The site on this archaeal NifU family protein posed a problem of charge. Its helices, strands and loops were crowded with aspartates and glutamates, interspersed with a few basic and hydrophobic side chains. An antibody Fv would have to accommodate those carboxylates while finding enough nonpolar surface to bury. All structures and binding outcomes described here were computed, and none was measured.

Target sequence: MAEVDREKILASVGPVQAVLDAHDGEVNIVSTEDGIISISLEGGCTGCSATPMTAMQIYYSLMKLEDVQDVVFLNGELPEYMRAFIDDKLNLEDED

Starting Fv: VH: EVKLLESGPGLVQPSQTLSLTCTVSGFSLRRRIISWVRQPPGKGLEWIAAIWRNGSTAYNSALKSRLSINRDTSKSQVFLKMNSLQTEDTAIYFCTRTFSRSAFDYWGPGTMVTVSS VL: DIQMTQSPPSLSASLGDKVTITCQASQDISSDFAWYQQKPGKAPRQLIRYASVLLLGTPSRFSGSGSGRDFSFSISNVASEDIASYYCLQTRRPNTFGAGTKLEIK

Folding the sequences together gives this model.
């Protein structure tokens, strides 16, 4: 499977950059193998409520890319119910 | 409306090659993953192959040497080929889809394939 | 490959019982895991995704839990329409079904 361009990934998550910058946060792209983007959100405030919202925004943006097959957050930044919510939203947007 | 429909030969002889087609509608193959899952009569479900949104493929390791999955995105069709059929390959073959690794949300009705001389 | 060990292979329950089915993965799959129902002569139907998130239309008497390697599925207040086979599925690499559990009502 092909790797996904890391710069394309970072550009796609631009809307969340201000939140991450305010908390000295960083999107760490751990792997893009097989089109599965493994991400760790580093830095920022511990227990900050913005972390799940940031993860949702990243998931939504990246899952729109055709060469991205899935996105996983290695530190549990994206709760399962939020992931399921975004899946449903994206499915609705893609239905003809 | 999302639909998947399998088509195939019904009856085939041992050693022949199985060719199955999954025809889909209501979504783009460029945005969904399609898998084939089979079920021998009275037995459980067995995932056998997938084709990813970017056209990359994955196969059940026990069957990989006999399998090929391809697609034609412009015709909304996914194709499965299985070589060197044996009677143990007798099963209902389903095509099914997923958006991500969230699991299979839509299934075709399945097509019965009987391998018998 | 990831192996999925599903238990028990069959269950016999009375109406109103609570039943529990388990699956164990051969390696850590986080929550990349789902539960399916299959009634005789029909295609499977997804009940639960991400180990614990019910699909819309899944009755609330169904539940799923677990993460990592050990996963559990329960039906509270078993009804006659629950006669089916139930399968777990790991979706991490790439997919493996459990062997299934046939539920019968006595």

Numbering is sequential along each chain rather than by an antibody scheme. Binder residues are marked VH or VL, and unmarked residues belong to the target. Each variant was built on and compared with the reference, the best design up to that point, beginning with the starting Fv.

## VH Phe99His and VL Asp32Pro

VH Phe99His in CDR-H3, with VL Asp32Pro in CDR-L1, scored below the reference. The phenylalanine had rested against Met63, Asp87 and Leu90, whereas the more polar histidine lay against Leu90 and Asn91. Proline could not keep the aspartate's salt bridge to Arg83, and VH Arg101 lost its bridge to Asp70. Either mutation could have been responsible.

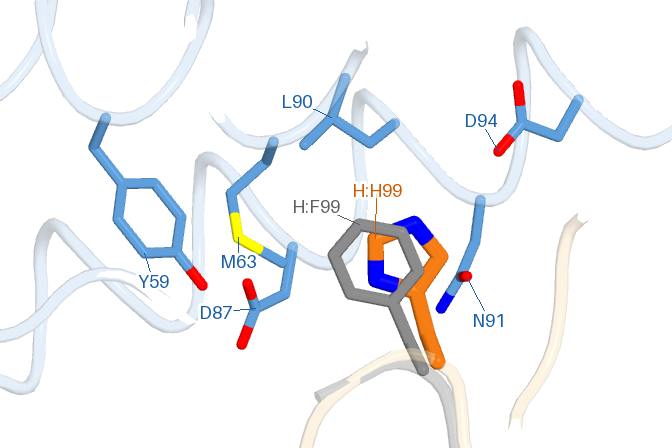
VH Phe99His near Met63, Asp87, Leu90 and Asn91, with the old side chain gray, the new one orange and target residues blue. Only one of the repeated predictions is pictured each time, with dashes for its possible hydrogen bonds; some don't hold up in repeat predictions, and the text doesn't count them.

## VH Gly26Ile and VH Ser102Asp

Combining VH Gly26Ile in CDR-H1 with VH Ser102Asp in CDR-H3 was predicted to weaken binding greatly. The glycine had grazed Glu95 and Asp96, and the serine Asp87. The variant could not be placed reliably, so repulsion between the new aspartate and Asp87 was only one possible cause.

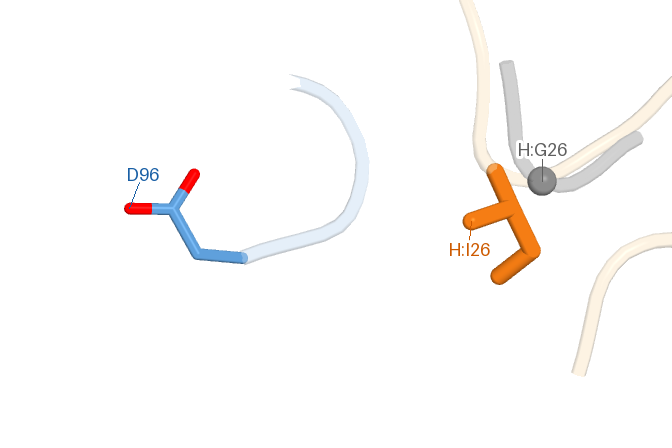
VH Gly26Ile beside Asp96.

## VH Arg30Asp and VL Tyr50Trp

With VH Arg30Asp in CDR-H1 and VL Tyr50Trp in CDR-L2, predicted affinity decreased. The charge reversal removed a faint contact with Glu66. The tyrosine had covered Glu80, Arg83, Ala84 and Asp87, hydrogen bonding to Arg83 and Asp87. Tryptophan kept much of that footprint but only the bond to Asp87.

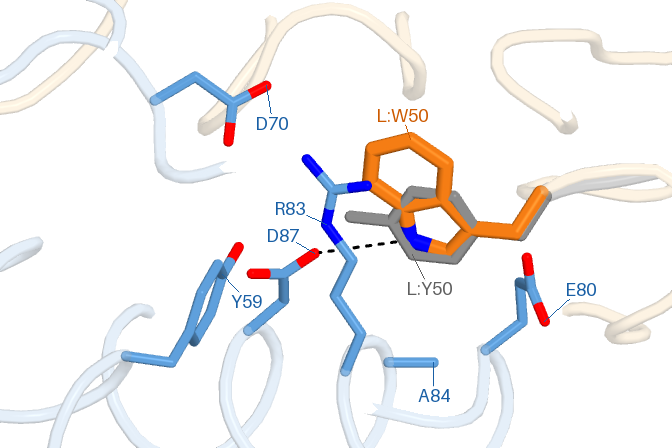
VL Tyr50Trp among Glu80, Arg83, Ala84 and Asp87.

## VH Trp52Ser and VH Phe99Ile

VH Trp52Ser in CDR-H2, paired with VH Phe99Ile, was predicted to be harmless, though it did not displace the reference. Serine gave up the tryptophan's packing against Met1 and Gln69. Isoleucine lost Met63 but stayed against Asp87 and Leu90, while VH Asp105 gained a hydrogen bond to Asn91. Neither aromatic ring appeared indispensable.

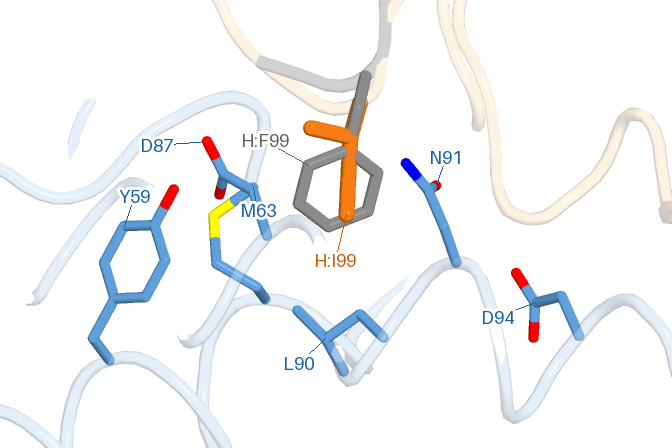
VH Phe99Ile near Met63, Asp87 and Leu90.

## VH Trp52Asn and VL Val53Phe

The variant with VH Trp52Asn and, in CDR-L2, VL Val53Phe scored far below the reference. Asparagine still met Gln69 but not Met1. The valine had fitted against Glu80, Tyr81 and Ala84, of which phenylalanine retained only Ala84. Since serine had been tolerated at VH position 52, the bulky ring was the likelier cause.

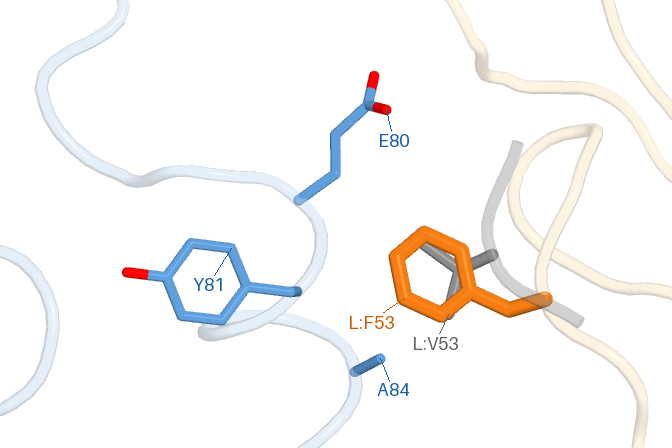
VL Val53Phe beside Glu80, Tyr81 and Ala84.

## VH Asn54Asp and VL Tyr50Gly

VH Asn54Asp in CDR-H2 and VL Tyr50Gly together made the Fv much less likely to bind, by the model. No dependable binding geometry emerged. Glycine removed the ring that had spanned the helix from Glu80 to Asp87, and aspartate added negative charge where the asparagine had brushed Glu66 and Gln69. Both were plausible liabilities.

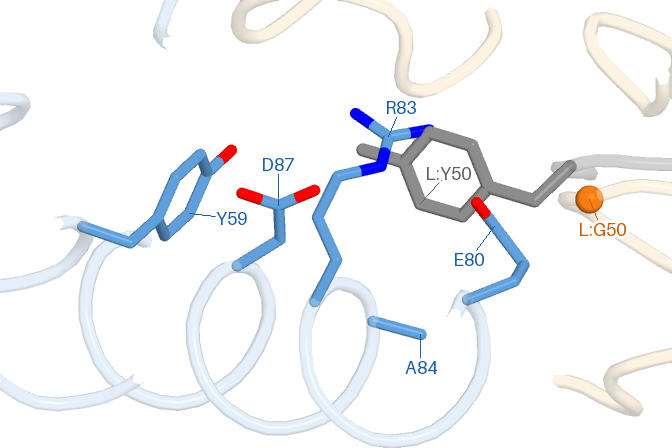
VL Tyr50Gly near Glu80, Arg83, Ala84 and Asp87.

## VH Arg31Trp and VL Tyr50Glu

Predicted affinity decreased sharply with VH Arg31Trp in CDR-H1 and VL Tyr50Glu. The arginine had formed a salt bridge with Asp94 and a hydrogen bond to the Lys64 backbone. Tryptophan removed its charge, while glutamate would have faced Glu80 and Asp87. These explanations stayed tentative because the modelled complex was unreliable.

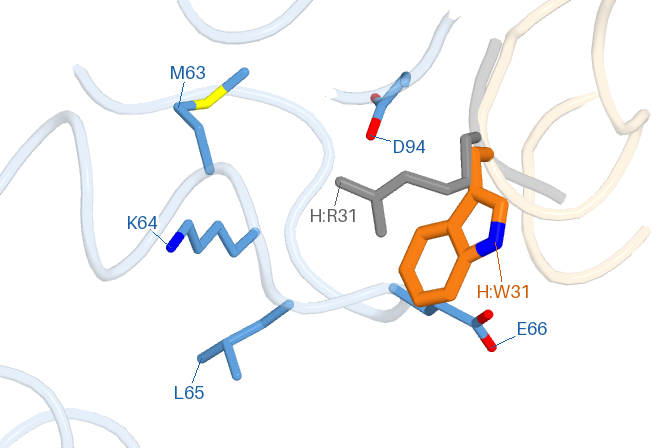
VH Arg31Trp, laid onto the earlier design's pose, near Lys64 and Asp94.

## VH Ser100Ala and VL Asp32Tyr

VH Ser100Ala in CDR-H3, with VL Asp32Tyr, scored above the reference and replaced it. The serine had made only glancing contacts, whereas alanine settled against Asp70. Tyrosine exchanged the salt bridge to Arg83 for a hydrogen bond, and VH Arg53 gained a bond to the Leu65 backbone. Shedding a carboxylate near an acidic surface may have helped, but neither mutation was tested alone.

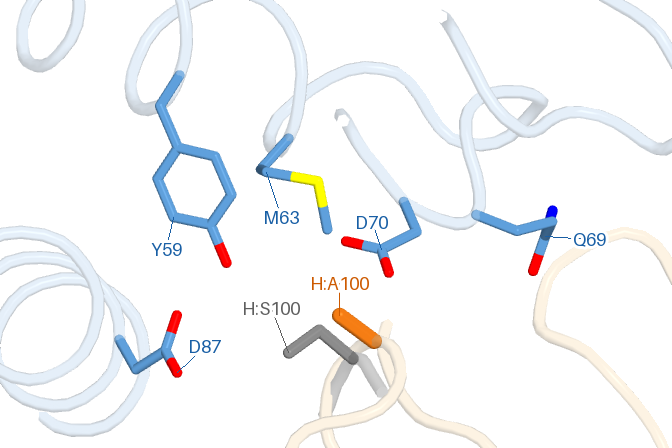
VH Ser100Ala near Tyr59, Met63, Gln69, Asp70 and Asp87.

## VH Asn54Lys and VH Arg101Met

The pairing of VH Asn54Lys with VH Arg101Met in CDR-H3 was predicted to be very harmful. Lysine turned a marginal contact with Asp67 into a salt bridge. Methionine lay against Ile36 and Asp70 but could not neutralize the latter as arginine had. The result suggested that a new ion pair elsewhere did not make up for the one at Asp70.

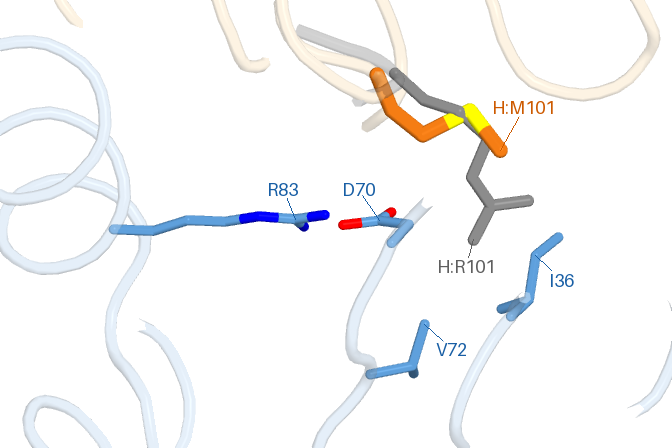
VH Arg101Met near Ile36, Asp70, Val72 and Arg83.

## VH Arg32Tyr and VH Asn54Asp

VH Arg32Tyr in CDR-H1, together with VH Asn54Asp, scored far below the reference. Tyrosine preserved the hydrogen bond to Asn91 and the contact with Asp94, but not the salt bridge. The new aspartate only skimmed Glu66, and VH Arg101 lost its bridge to Asp70. Both mutations made the binder more negative, which probably suited this surface poorly.

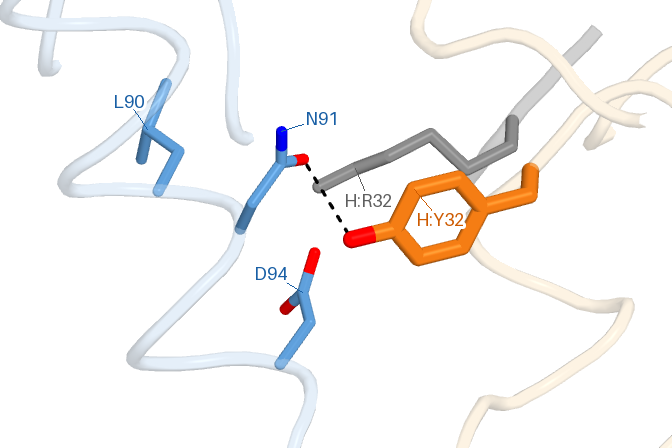
VH Arg32Tyr beside Leu90, Asn91 and Asp94.

## VL Tyr32Met and VL Arg49Pro

By the model, VL Tyr32Met and the framework mutation VL Arg49Pro left the Fv far less likely to bind. The tyrosine had hydrogen bonded to Arg83, and the arginine had lain over Ala84 and paired with Asp88. Neither replacement offered that chemistry, and proline may have distorted the approach to CDR-L2. The variant's position on the target remained uncertain.

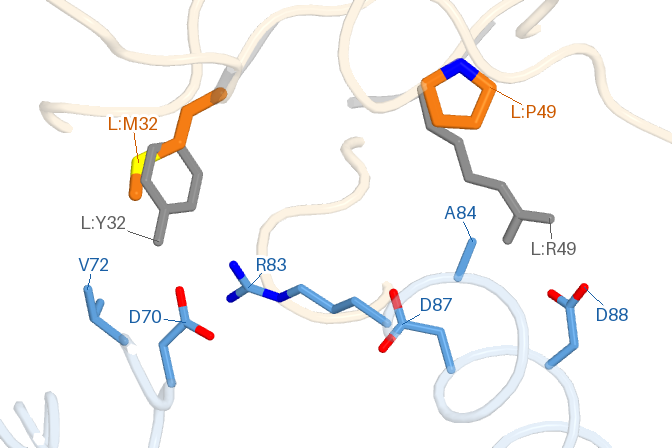
VL Tyr32Met and VL Arg49Pro, laid onto the earlier design's pose, near Arg83, Ala84 and Asp88.

## VH Gly26Arg and VH Arg101His

VH Gly26Arg with VH Arg101His was predicted to weaken binding. The new arginine, like the glycine, made only fleeting contact with Asp94 and Glu95. Histidine touched and hydrogen bonded to Asp70, but the salt bridge was gone. As with methionine, contact without a full positive charge seemed insufficient.

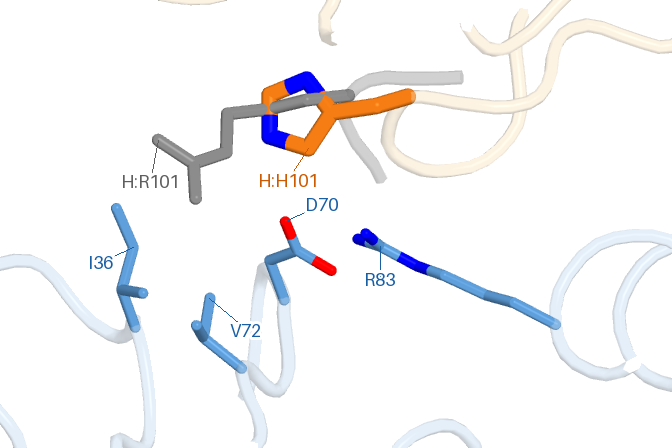
VH Arg101His near Ile36, Asp70 and Arg83.

## VH Ser102Arg and VL Tyr32Asp

Predicted affinity decreased when VH Ser102Arg was combined with the reversion VL Tyr32Asp. Reaching much farther than serine, arginine bridged to Asp70 and Asp87 and hydrogen bonded to Tyr59, but it also approached Arg83. The restored aspartate sat near Asp70 and lacked the tyrosine's bond to Arg83. These like-charge encounters may have outweighed the new salt bridges.

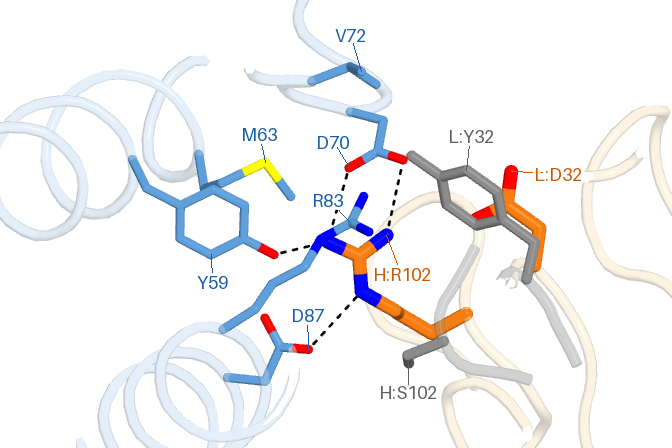
VH Ser102Arg and VL Tyr32Asp near Tyr59, Asp70, Arg83 and Asp87.

## VH Arg32Lys and VH Trp52Tyr

VH Arg32Lys and VH Trp52Tyr were jointly predicted to strengthen binding, and this variant became the reference. Lysine kept the hydrogen bond to Asn91 and the salt bridge to Asp94, and tyrosine lay against Gln69 as tryptophan had. VH Arg31 gained a bond to the Met63 backbone, while VH Ala100 loosened from Asp70. Such modest shifts did not clearly explain the gain.

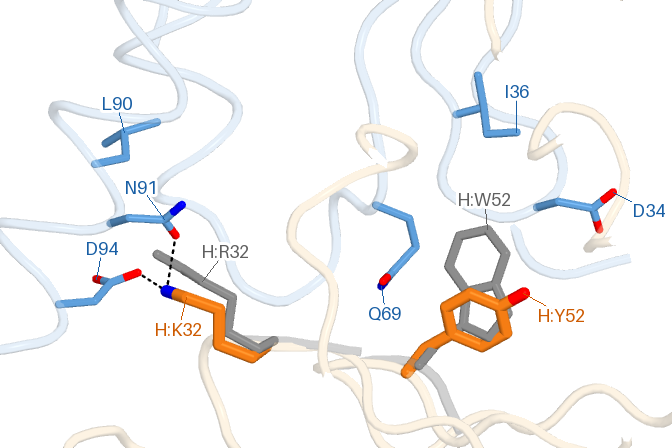
VH Arg32Lys and VH Trp52Tyr near Gln69, Asn91 and Asp94.

## VH Gly26Pro and VH Phe99Tyr

The variant carrying VH Gly26Pro and VH Phe99Tyr scored far below the reference. Proline remained at the fringe by Glu95, and tyrosine traded the Met63 contact for Asn91. The salt bridges from VH Lys32 to Asp94 and from VH Arg101 to Asp70 both disappeared. A stiffened CDR-H1 or an ill-suited hydroxyl could have disturbed the fit.

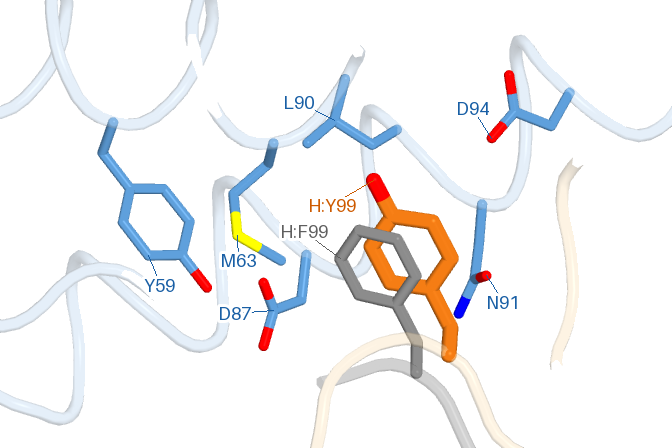
VH Phe99Tyr near Met63, Asp87, Leu90 and Asn91.

## VH Ala100Tyr and VL Val53Leu

Introducing VH Ala100Tyr and VL Val53Leu was predicted to be strongly harmful. Unlike the loosely engaged alanine, tyrosine pressed against Met63 and bonded to its backbone. Leucine, however, largely lost the valine's hold on Glu80, Tyr81 and Ala84, and VL Ser31 and VL Tyr50 stopped packing against Glu80. Added bulk at either position may have levered VL away from the helix.

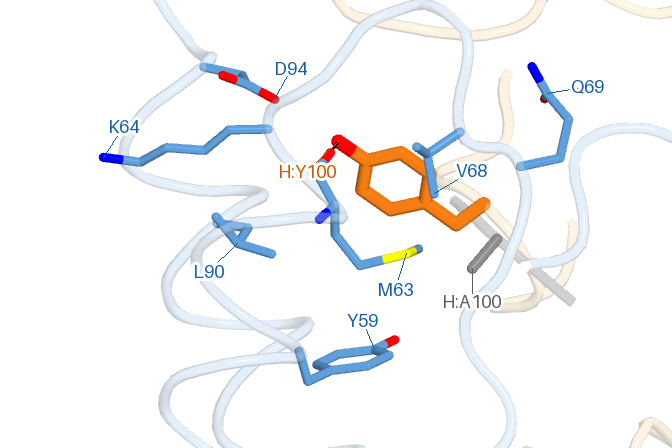
VH Ala100Tyr near Tyr59, Met63, Val68 and Gln69.

## VH Ser102Gly and VL Tyr50Ala

With VH Ser102Gly and VL Tyr50Ala, predicted affinity decreased steeply. Glycine forfeited only a faint contact with Asp87. Alanine lost the tyrosine's broad packing and its hydrogen bond to Asp87, and VL Ser31 and VL Val53 also lost interactions with Glu80. The missing ring was the more probable cause.

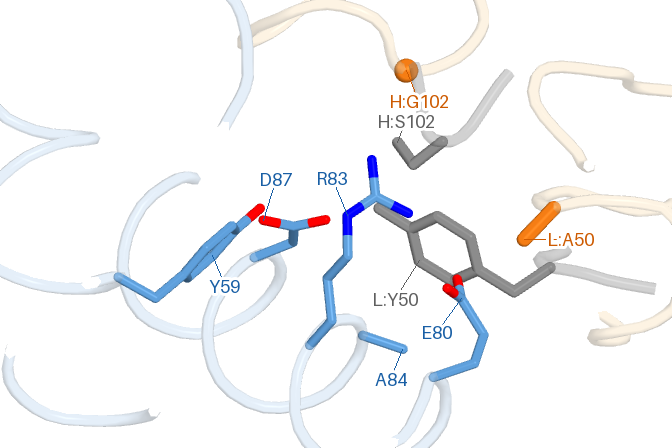
VL Tyr50Ala and VH Ser102Gly near Glu80, Arg83, Ala84 and Asp87.

## VH Arg53Lys and VH Phe99Leu

VH Arg53Lys in CDR-H2, with VH Phe99Leu, was predicted to be helpful and gave a new reference. Lysine retained the hydrogen bonds to the backbones of Met63, Leu65 and Val68, added packing against Glu66 and Gln69, and bonded to Gln69 through its own backbone. VH Asn54 gained a bond to Asp67, while leucine preserved the phenylalanine's contacts. The compact ammonium group may have suited this cluster of carbonyls, though leucine could have contributed too.

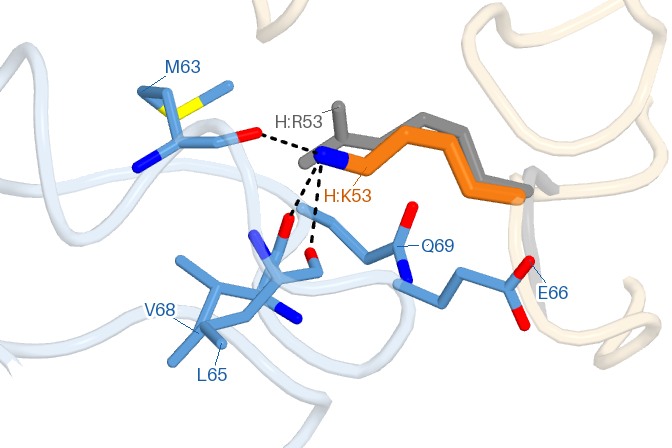
VH Arg53Lys among Met63, Leu65, Glu66, Val68 and Gln69.

## The final design

That last variant was the best overall. It scored far above the starting Fv, with a confidently modelled interface, and carried VH Arg32Lys, Trp52Tyr, Arg53Lys, Phe99Leu and Ser100Ala, plus VL Asp32Tyr.

Final Fv: VH: EVKLLESGPGLVQPSQTLSLTCTVSGFSLRRKIISWVRQPPGKGLEWIAAIYKNGSTAYNSALKSRLSINRDTSKSQVFLKMNSLQTEDTAIYFCTRTLARSAFDYWGPGTMVTVSS VL: DIQMTQSPPSLSASLGDKVTITCQASQDISSYFAWYQQKPGKAPRQLIRYASVLLLGTPSRFSGSGSGRDFSFSISNVASEDIASYYCLQTRRPNTFGAGTKLEIK

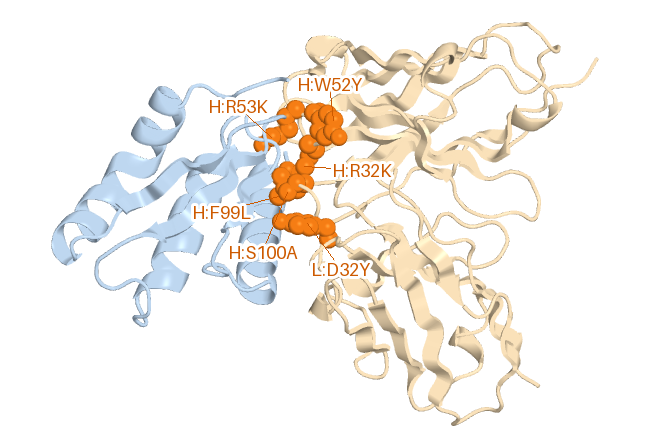
The final complex, with the target pale blue, the binder pale orange and side chains that differ from the start as orange spheres.

## What this target wants

Because mutations came in pairs, preferences at single positions were inferences. The predictions favored positive charge in specific places: VH Arg31 and VH Lys32 at Asp94, VH Arg101 at Asp70, and VH Lys53 among the backbone carbonyls from Met63 to Val68. The final design also paired VH Arg30 with Glu66 and VL Arg49 with Asp88.

For packing, the predictions favored VL Tyr50 across the helix from Glu80 to Asp87, a compact valine beside it at VL position 53, and a nonpolar side chain at VH position 99 against Leu90. The best design had a small residue at VH position 100 and a neutral tyrosine at VL position 32, while VH position 52 accepted both large and small side chains.

The predictions argued against new carboxylates facing the acidic surface, replacing VL Tyr50, enlarging VL Val53, and stripping charge from the partners of Asp70 and Asp94. Variants that replaced VH Gly26 also fared worse, and extra salt bridges did not rescue those that gave up established interactions.